# Mutating a minibinder against a Pseudoalteromonas DUF2141 protein

The target is a DUF2141 domain-containing protein from Pseudoalteromonas, possibly a single domain of it. Its binding site consists mostly of strands and loops, which present aromatic, aliphatic and charged side chains.

Target sequence: MNTFTRLTTAMITLSSMALSAQAAQLNINLNNVKENQGTIKVAVYDSAKGMKQYQAFEVLEQKADAEQLTFTVMDLAHGDYAVMVYQDLNGDGKLGRNLMGIPNEPYGFSNNPRLMGPPKFAQLAVNVSDTHISTNIELR

The binder has 69 residues, with an opening loop and two helices.

Starting binder sequence: SSISLSNLSPALQRAIGQEIMRLAMMLIMRAIRDALRDPDSGLSRRERRRRRRHLRRLERRFYRRWLAD

Folding the sequences together gives this model.
Amino acid sequence: MNTFTRLTTAMITLSSMALSAQAAQLNINLNNVKENQGTIKVAVYDSAKGMKQYQAFEVLEQKADAEQLTFTVMDLAHGDYAVMVYQDLNGDGKLGRNLMGIPNEPYGFSNNPRLMGPPKFAQLAVNVSDTHISTNIELR
Amino acid sequence: SSISLSNLSPALQRAIGQEIMRLAMMLIMRAIRDALRDPDSGLSRRERRRRRRHLRRLERRFYRRWLAD
Repeated sequence: MNTFTRLTTAMITLSSMALSAQAAQLNINLNNVKENQGTIKVAVYDSAKGMKQYQAFEVLEQKADAEQLTFTVMDLAHGDYAVMVYQDLNGDGKLGRNLMGIPNEPYGFSNNPRLMGPPKFAQLAVNVSDTHISTNIELR
Repeated sequence: SSISLSNLSPALQRAIGQEIMRLAMMLIMRAIRDALRDPDSGLSRRERRRRRRHLRRLERRFYRRWLAD
């Protein structure tokens, strides 16, 4: 193994160890899911700017197979994260389209704020500072 | 079991985030509108006026952002 190969291997190993040392898990526990109706979609934002620009850090989906569901986000750096959730009742997966007469689909936000307008990142922020952090979101 | 959609192109990830925010905004505006129409909501006259102004601002932003194609 030549010197260049050793340095490259060491850099990869160090990067992996650094990621593992900072890796955290966020468990997102949802309540009040409409069981057996479509899918649940989750968007996670890691900054106020990303949230305003609709640039999600992570997007997840899961079949609505229970009234309570858990989403797990792995390999998070420490920091603040905002979580938005909605239940797509028809499950057709249409993205970026808006139809007249949109159904009353369940939705939720981290910290379950009482909103009177668009949420701010600070209202939704969950601080991920330990190996395992949980947040509970009530769909309404 | 959940499925990560983060392997999607950046454009598709933005579209998902935009759709979630669009739906959330519509539902928030609906909730405000319903509270303004409910006489038992417990809102004072001053609070109703303030919320009507907020709702109109939100509706203009929403129309400009998502309906005025």

All structures and outcomes here are computed predictions, and none has been verified by measurement. Each trial mutates the parent sequence, meaning the best design so far, and is compared with it.

## Trial 1: I16F

Binder I16, in the first helix, rests against target V59 and L95. Does the I16F variant bind more tightly than the parent sequence?

No, predicted binding is weaker. The variant has no reliable pose, but a rigid ring may be too bulky for the space that isoleucine fills.

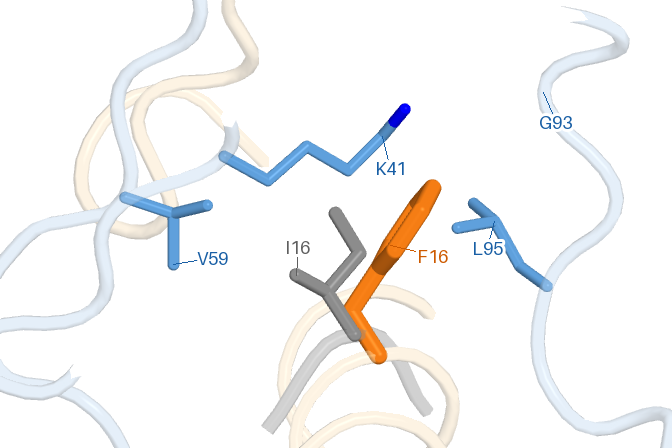
I16F laid onto the parent's pose, with the old side chain gray, the new one orange, and target K41, V59 and L95 blue. Each close-up shows one of several predicted models, with close polar atoms joined by dashes; the text goes by what most predictions agree on, which may be fewer bonds.

## Trial 2: L5S

In the binder's opening loop, L5 makes a backbone hydrogen bond with target V59 and lies against V59 and E61. Is binding increased, decreased or unchanged by L5S?

Decreased, in the prediction. No dependable pose emerges; serine probably offers too little nonpolar surface to hold the loop against the target strand.

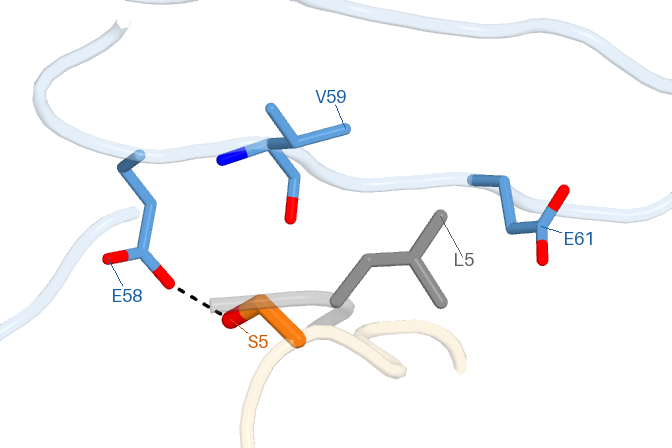
L5S beside target E58, V59 and E61.

## Trial 3: S4M and M26Q

Binder loop residue S4 hydrogen-bonds to target E58, while M26 in the first helix has no steady partner. Do S4M and M26Q tend to improve or spoil binding?

They are predicted to spoil it, and the binder's placement becomes uncertain. Methionine lacks serine's hydrogen-bonding hydroxyl, but the effects of the two mutations cannot be separated.

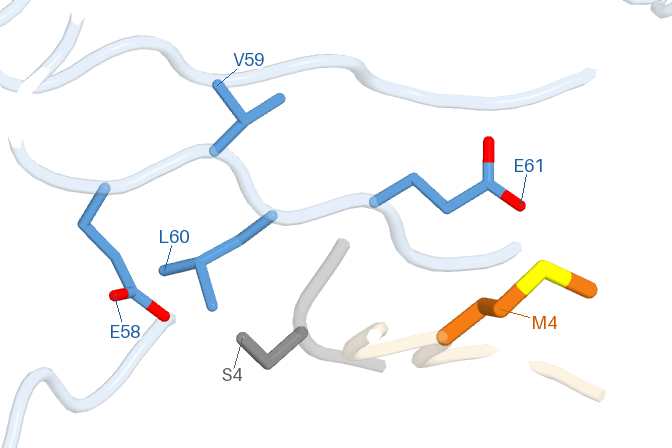
S4M laid onto the parent's pose, near target E58, V59, L60 and E61.

## Trial 4: R65F

Binder R65, in the second helix, grazes target Y54. Would R65F be a step backward?

Yes, modelled binding worsens, with no trustworthy pose. A flexible polar side chain may suit this spot, though so faint a contact explains little.

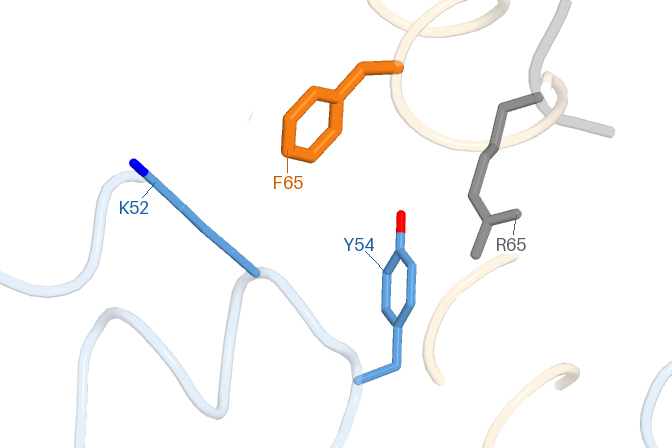
R65F laid onto the parent's pose, near target K52 and Y54.

## Trial 5: R22S

Binder R22, in the first helix, just reaches target loop residue N98. With R22S, is binding tightened or loosened?

Loosened, by the look of the prediction. The pose is unresolved, but serine may be too short to offer that loop a polar partner.

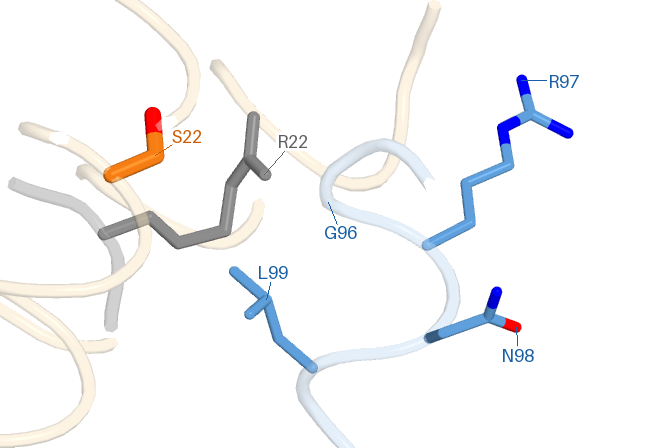
R22S beside target G96, R97, N98 and L99.

## Trial 6: I28R

Binder I28, in the first helix, nestles against target L115, M116 and G117. Does the I28R variant bind more tightly?

No, computed binding is weaker, and no clear pose forms. This largely nonpolar loop probably gives a buried charge little compensation.

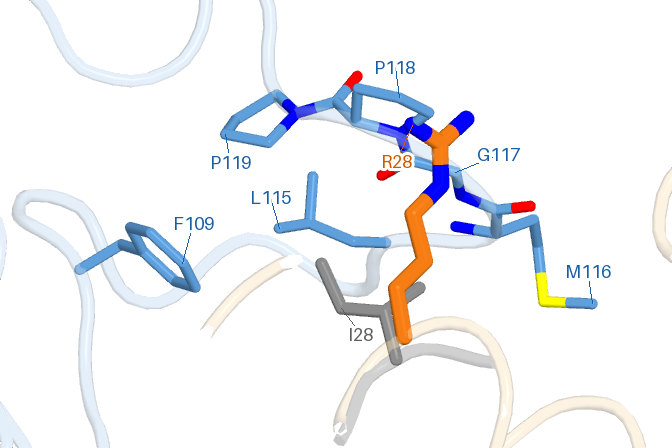
I28R laid onto the parent's pose, near target F109, L115, M116 and G117.

## Trial 7: R51L

Binder R51, in the second helix, brushes target M116. Does R51L leave binding increased, decreased or unchanged?

Greatly increased, according to the model, and R51L joins the parent sequence. Leucine also only brushes M116, while binder S2 loses contact with target Q62 and binder L58 with target G117. The contacts do not explain the gain. Removing a charge from an arginine-rich stretch might steady the binder's own helix.

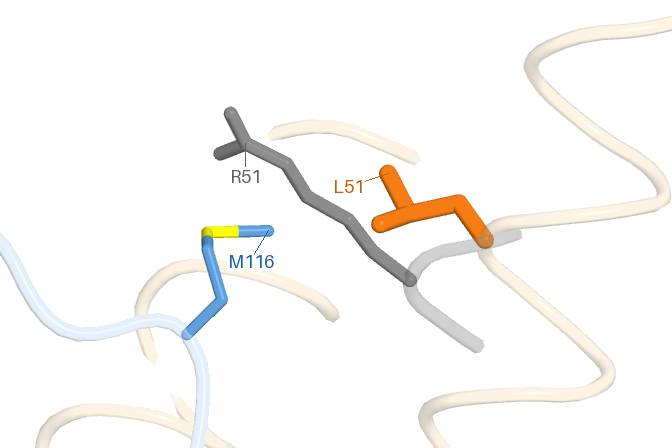
R51L beside target M116.

## Trial 8: G17R and R65V

Binder G17, in the first helix, lightly touches target Y45, Y54 and M84, and binder R65 now hydrogen-bonds to Y54. Do G17R and R65V improve or spoil binding?

They spoil it badly in the prediction. The binder takes a different pose, where neither new residue has a steady target contact. Crowding at position 17 and the lost hydrogen bond could each contribute.

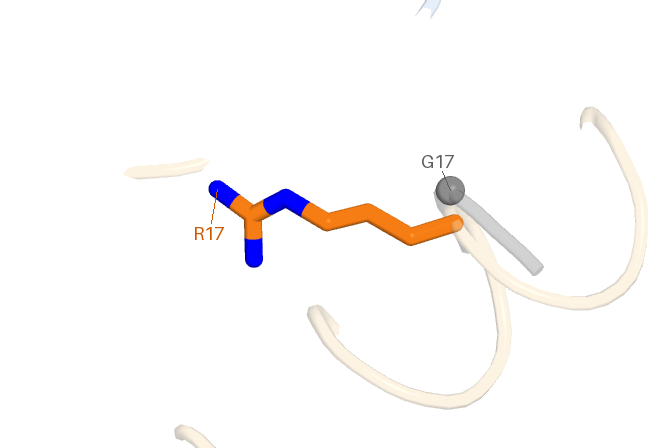
G17R with the old binder laid onto the new pose, and no target residue close enough to draw.

## Trial 9: W66F

Binder W66, late in the second helix, makes glancing contact with target Y54. Would W66F be a step backward?

No, the prediction is more like standing still, and the parent sequence stays. Phenylalanine keeps the glancing contact, though binder M25 no longer meets target G117. The larger ring appears dispensable.

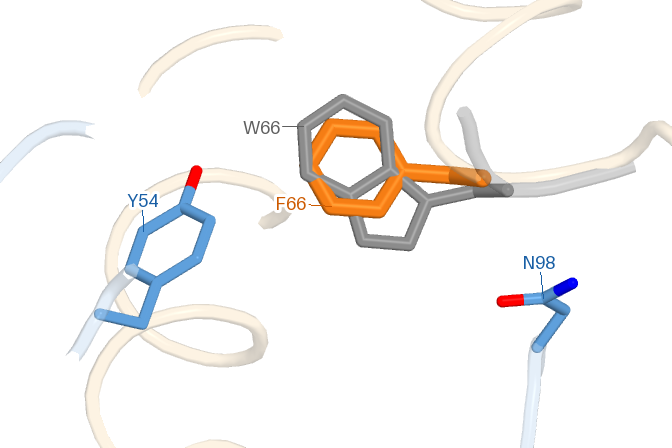
W66F beside target Y54 and N98.

## Trial 10: R22M

In the current parent sequence, binder R22 skims target L99. With R22M, is binding tightened or loosened?

Loosened, as modelled. Yet methionine settles against L99, binder S2 regains target Q62, and binder S6 hydrogen-bonds to the backbone of target V59. Added contacts need not mean a better design. Since serine also falls short, arginine's combination of reach and polarity may matter.

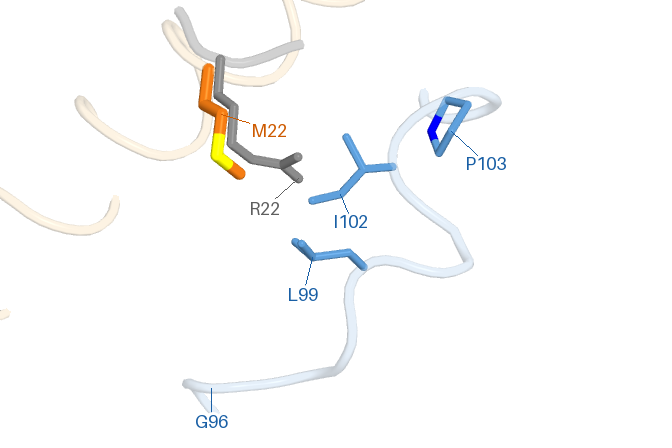
R22M beside target G96, L99, I102 and P103.

## Trial 11: L51I

Binder L51 sits at the fringe of target M116. Does the L51I variant bind more tightly?

No, predicted binding is essentially unchanged, so leucine stays. Isoleucine has no steady target contact, which suggests that replacing arginine with a nonpolar residue matters more than touching M116.

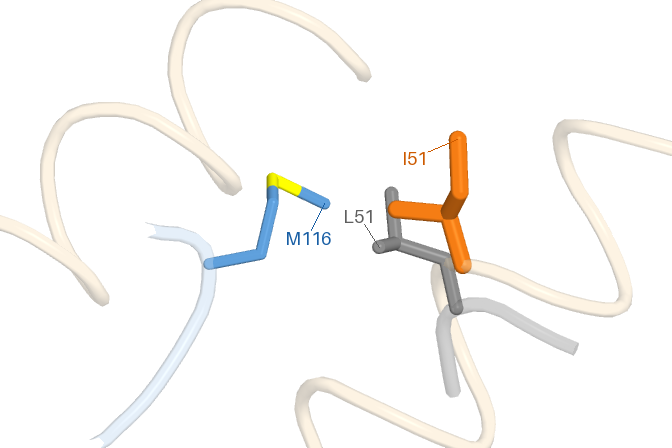
L51I beside target M116.

## Trial 12: G17E

Binder G17 lies just within reach of target Y45, Y54 and M84. Is binding increased, decreased or unchanged by G17E?

Sharply decreased, in the model, with no reliable pose. Glycine probably lets the helix approach closely, whereas glutamate brings both bulk and charge.

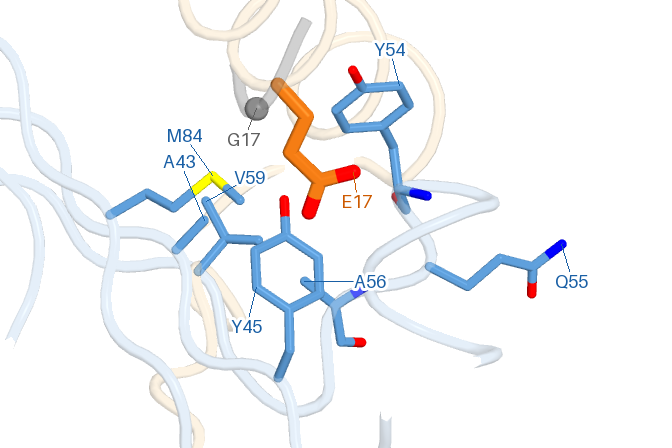
G17E laid onto the parent's pose, near target Y45, Y54, V59 and M84.

## Trial 13: L5S

Binder L5 now lies along target V59, L60 and E61, with its backbone bonded to V59. Does L5S improve or spoil binding in this parent sequence?

It is predicted to spoil it severely. Serine keeps the backbone bond, adds another hydrogen bond to the V59 backbone and still touches that residue, but loses L60 and E61. The extra bond apparently cannot replace leucine's broader packing.

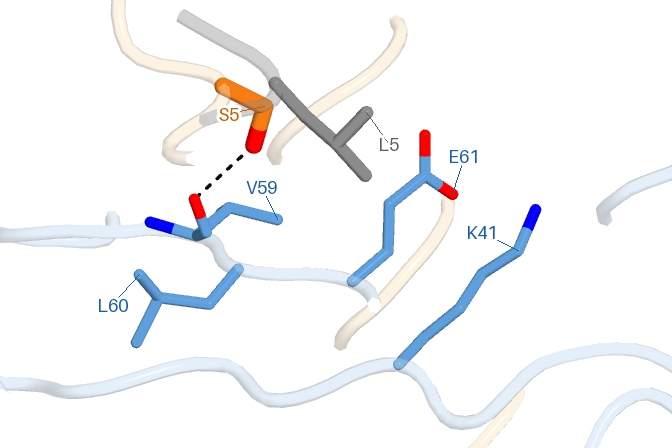
L5S beside target K41, V59, L60 and E61.

## Trial 14: G17W

Binder G17 faces target Y45, Y54 and M84, hardly touching them. Would G17W, which adds an aromatic ring, be a step backward?

Yes, computed binding worsens greatly, and the binder has no convincing placement. Every replacement tried here fares badly whatever its chemistry, which points to a lack of room.

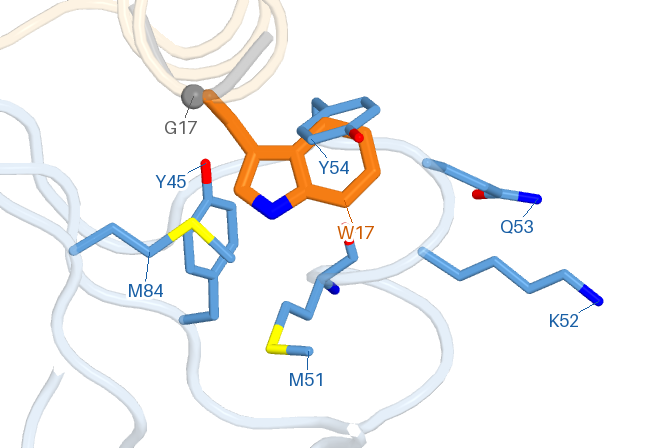
G17W laid onto the parent's pose, near target Y45, Q53, Y54 and M84.

## Trial 15: R61E and W66F

In the binder's second helix, R61 leans on target P118 and W66 grazes target Y54. With R61E and W66F, is binding tightened or loosened?

Tightened, by the look of the model, and both mutations are carried forward. Binder E61 only brushes P118 and F66 still grazes Y54, while binder R65 gains packing against P118 and binder M25 loses target G117.

W66F alone changes little, so R61E probably drives the gain, though the two may cooperate. Glutamate could help position R65, one helical turn away, or ease repulsion within the positively charged helix.

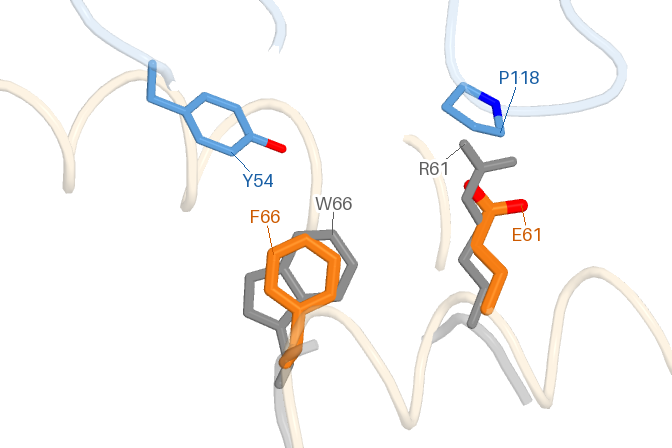
R61E and W66F beside target Y54 and P118.

## Trial 16: A24I and I28L

In the binder's first helix, A24 sits against target Y107 and F109, and I28 against target L115, M116 and G117. Does a variant with A24I and I28L bind more tightly?

No, predicted binding is far weaker. I24 keeps both aromatic partners, but L28 loses M116. Contacts also change farther away: binder L5 loses target L60, for example, and binder I16 trades target K41 for V59. Altered side-chain shapes may disturb the fit along the helix, but neither mutation can be singled out.

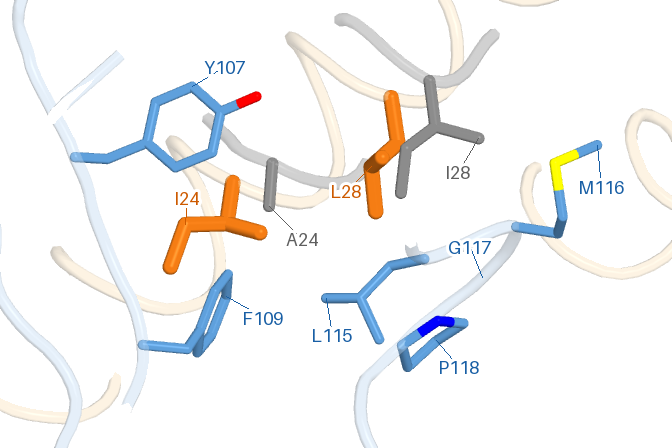
A24I and I28L beside target Y107, F109, L115, M116 and G117.

## Trial 17: L23Y

Binder L23, in the first helix, presses against target P103 and Y107. Is binding increased, decreased or unchanged by L23Y?

Strongly decreased, in the prediction. Tyrosine keeps P103 and reaches target L95 but loses Y107. The longer ring probably cannot fit where leucine sits.

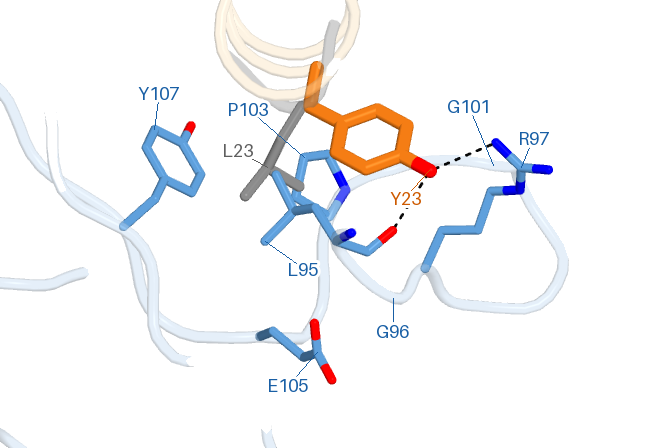
L23Y beside target L95, P103, E105 and Y107.

## Trial 18: L23V

L23V shortens the same binder leucine, which contacts target P103 and Y107. Does it tend to improve or spoil binding?

It is expected to spoil it badly. The pose shifts, and valine meets target Y86 in place of those partners. With both larger and smaller residues disfavored, the position seems to need leucine's size and shape.

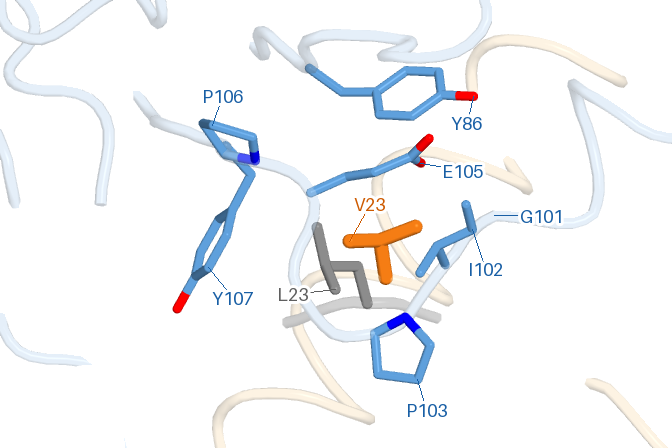
L23V beside target Y86, P103, E105 and Y107.

## Trial 19: L27S

Binder L27, in the first helix, rests on target I102 and Y107. Would L27S be a step backward?

No, it is a predicted step forward, and the mutation is kept. Serine gives up I102 but stays against Y107 and hydrogen-bonds to it. Binder I16 gains target V59 as binder Q13 loses it, and binder L23 and M26 lose target P103. A small polar partner for the tyrosine plausibly outweighs the lost packing.

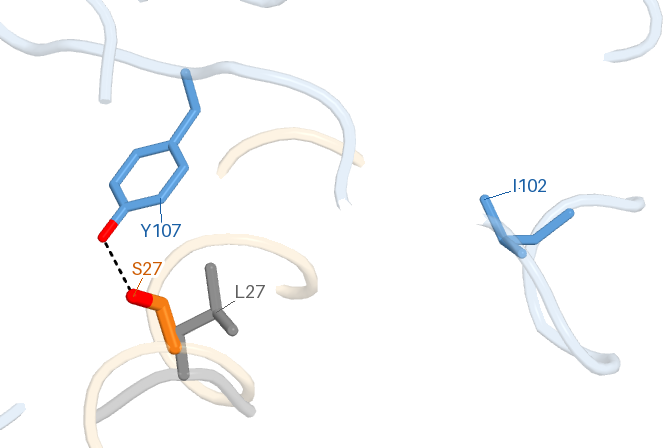
L27S beside target I102 and Y107.

## The design with L27S, R51L, R61E and W66F

The best design overall carries these four mutations and is predicted to bind far better than the start, with a confidently modelled interface.

Final binder sequence: SSISLSNLSPALQRAIGQEIMRLAMMSIMRAIRDALRDPDSGLSRRERRRLRRHLRRLEREFYRRFLAD

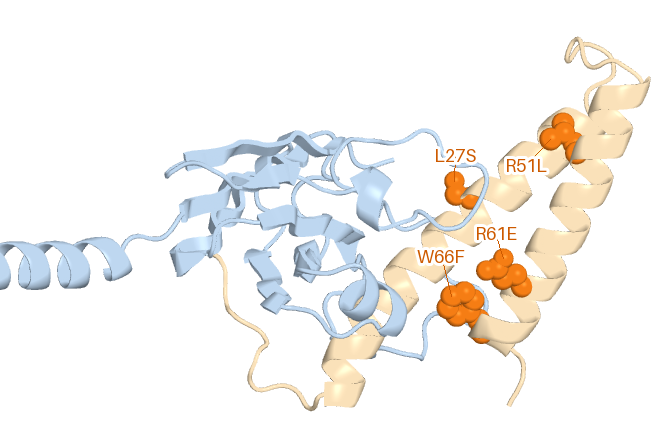
The whole final complex, with the target pale blue, the binder pale orange and the side chains that differ from the start as orange spheres.

## What this target wants from a binder

The predictions favor an opening loop whose backbone pairs with a target strand, binder I3 with target E61 and binder L5 with target V59. Position 5 also needs nonpolar bulk that serine cannot supply.

The first helix carries most of the modelled interface. Binder I20 and M21, never varied here, together cover target Y54, M84, Y86 and F109. Around them, the predictions favor isoleucine at 16, glycine at 17, arginine at 22 near target N98, leucine at 23, and serine at 27 to hydrogen-bond with target Y107. Binder A24 and I28 are best retained, although position 24 is never tested alone.

In the second helix, the predictions favor leucine or isoleucine over arginine at 51, glutamate at 61 alongside phenylalanine at 66, and arginine at 65 to engage target Y54 and P118. They disfavor bulky side chains at 17, aromatic replacements at 16, 23 and 65, a shorter side chain at 23, and a positive charge at 28.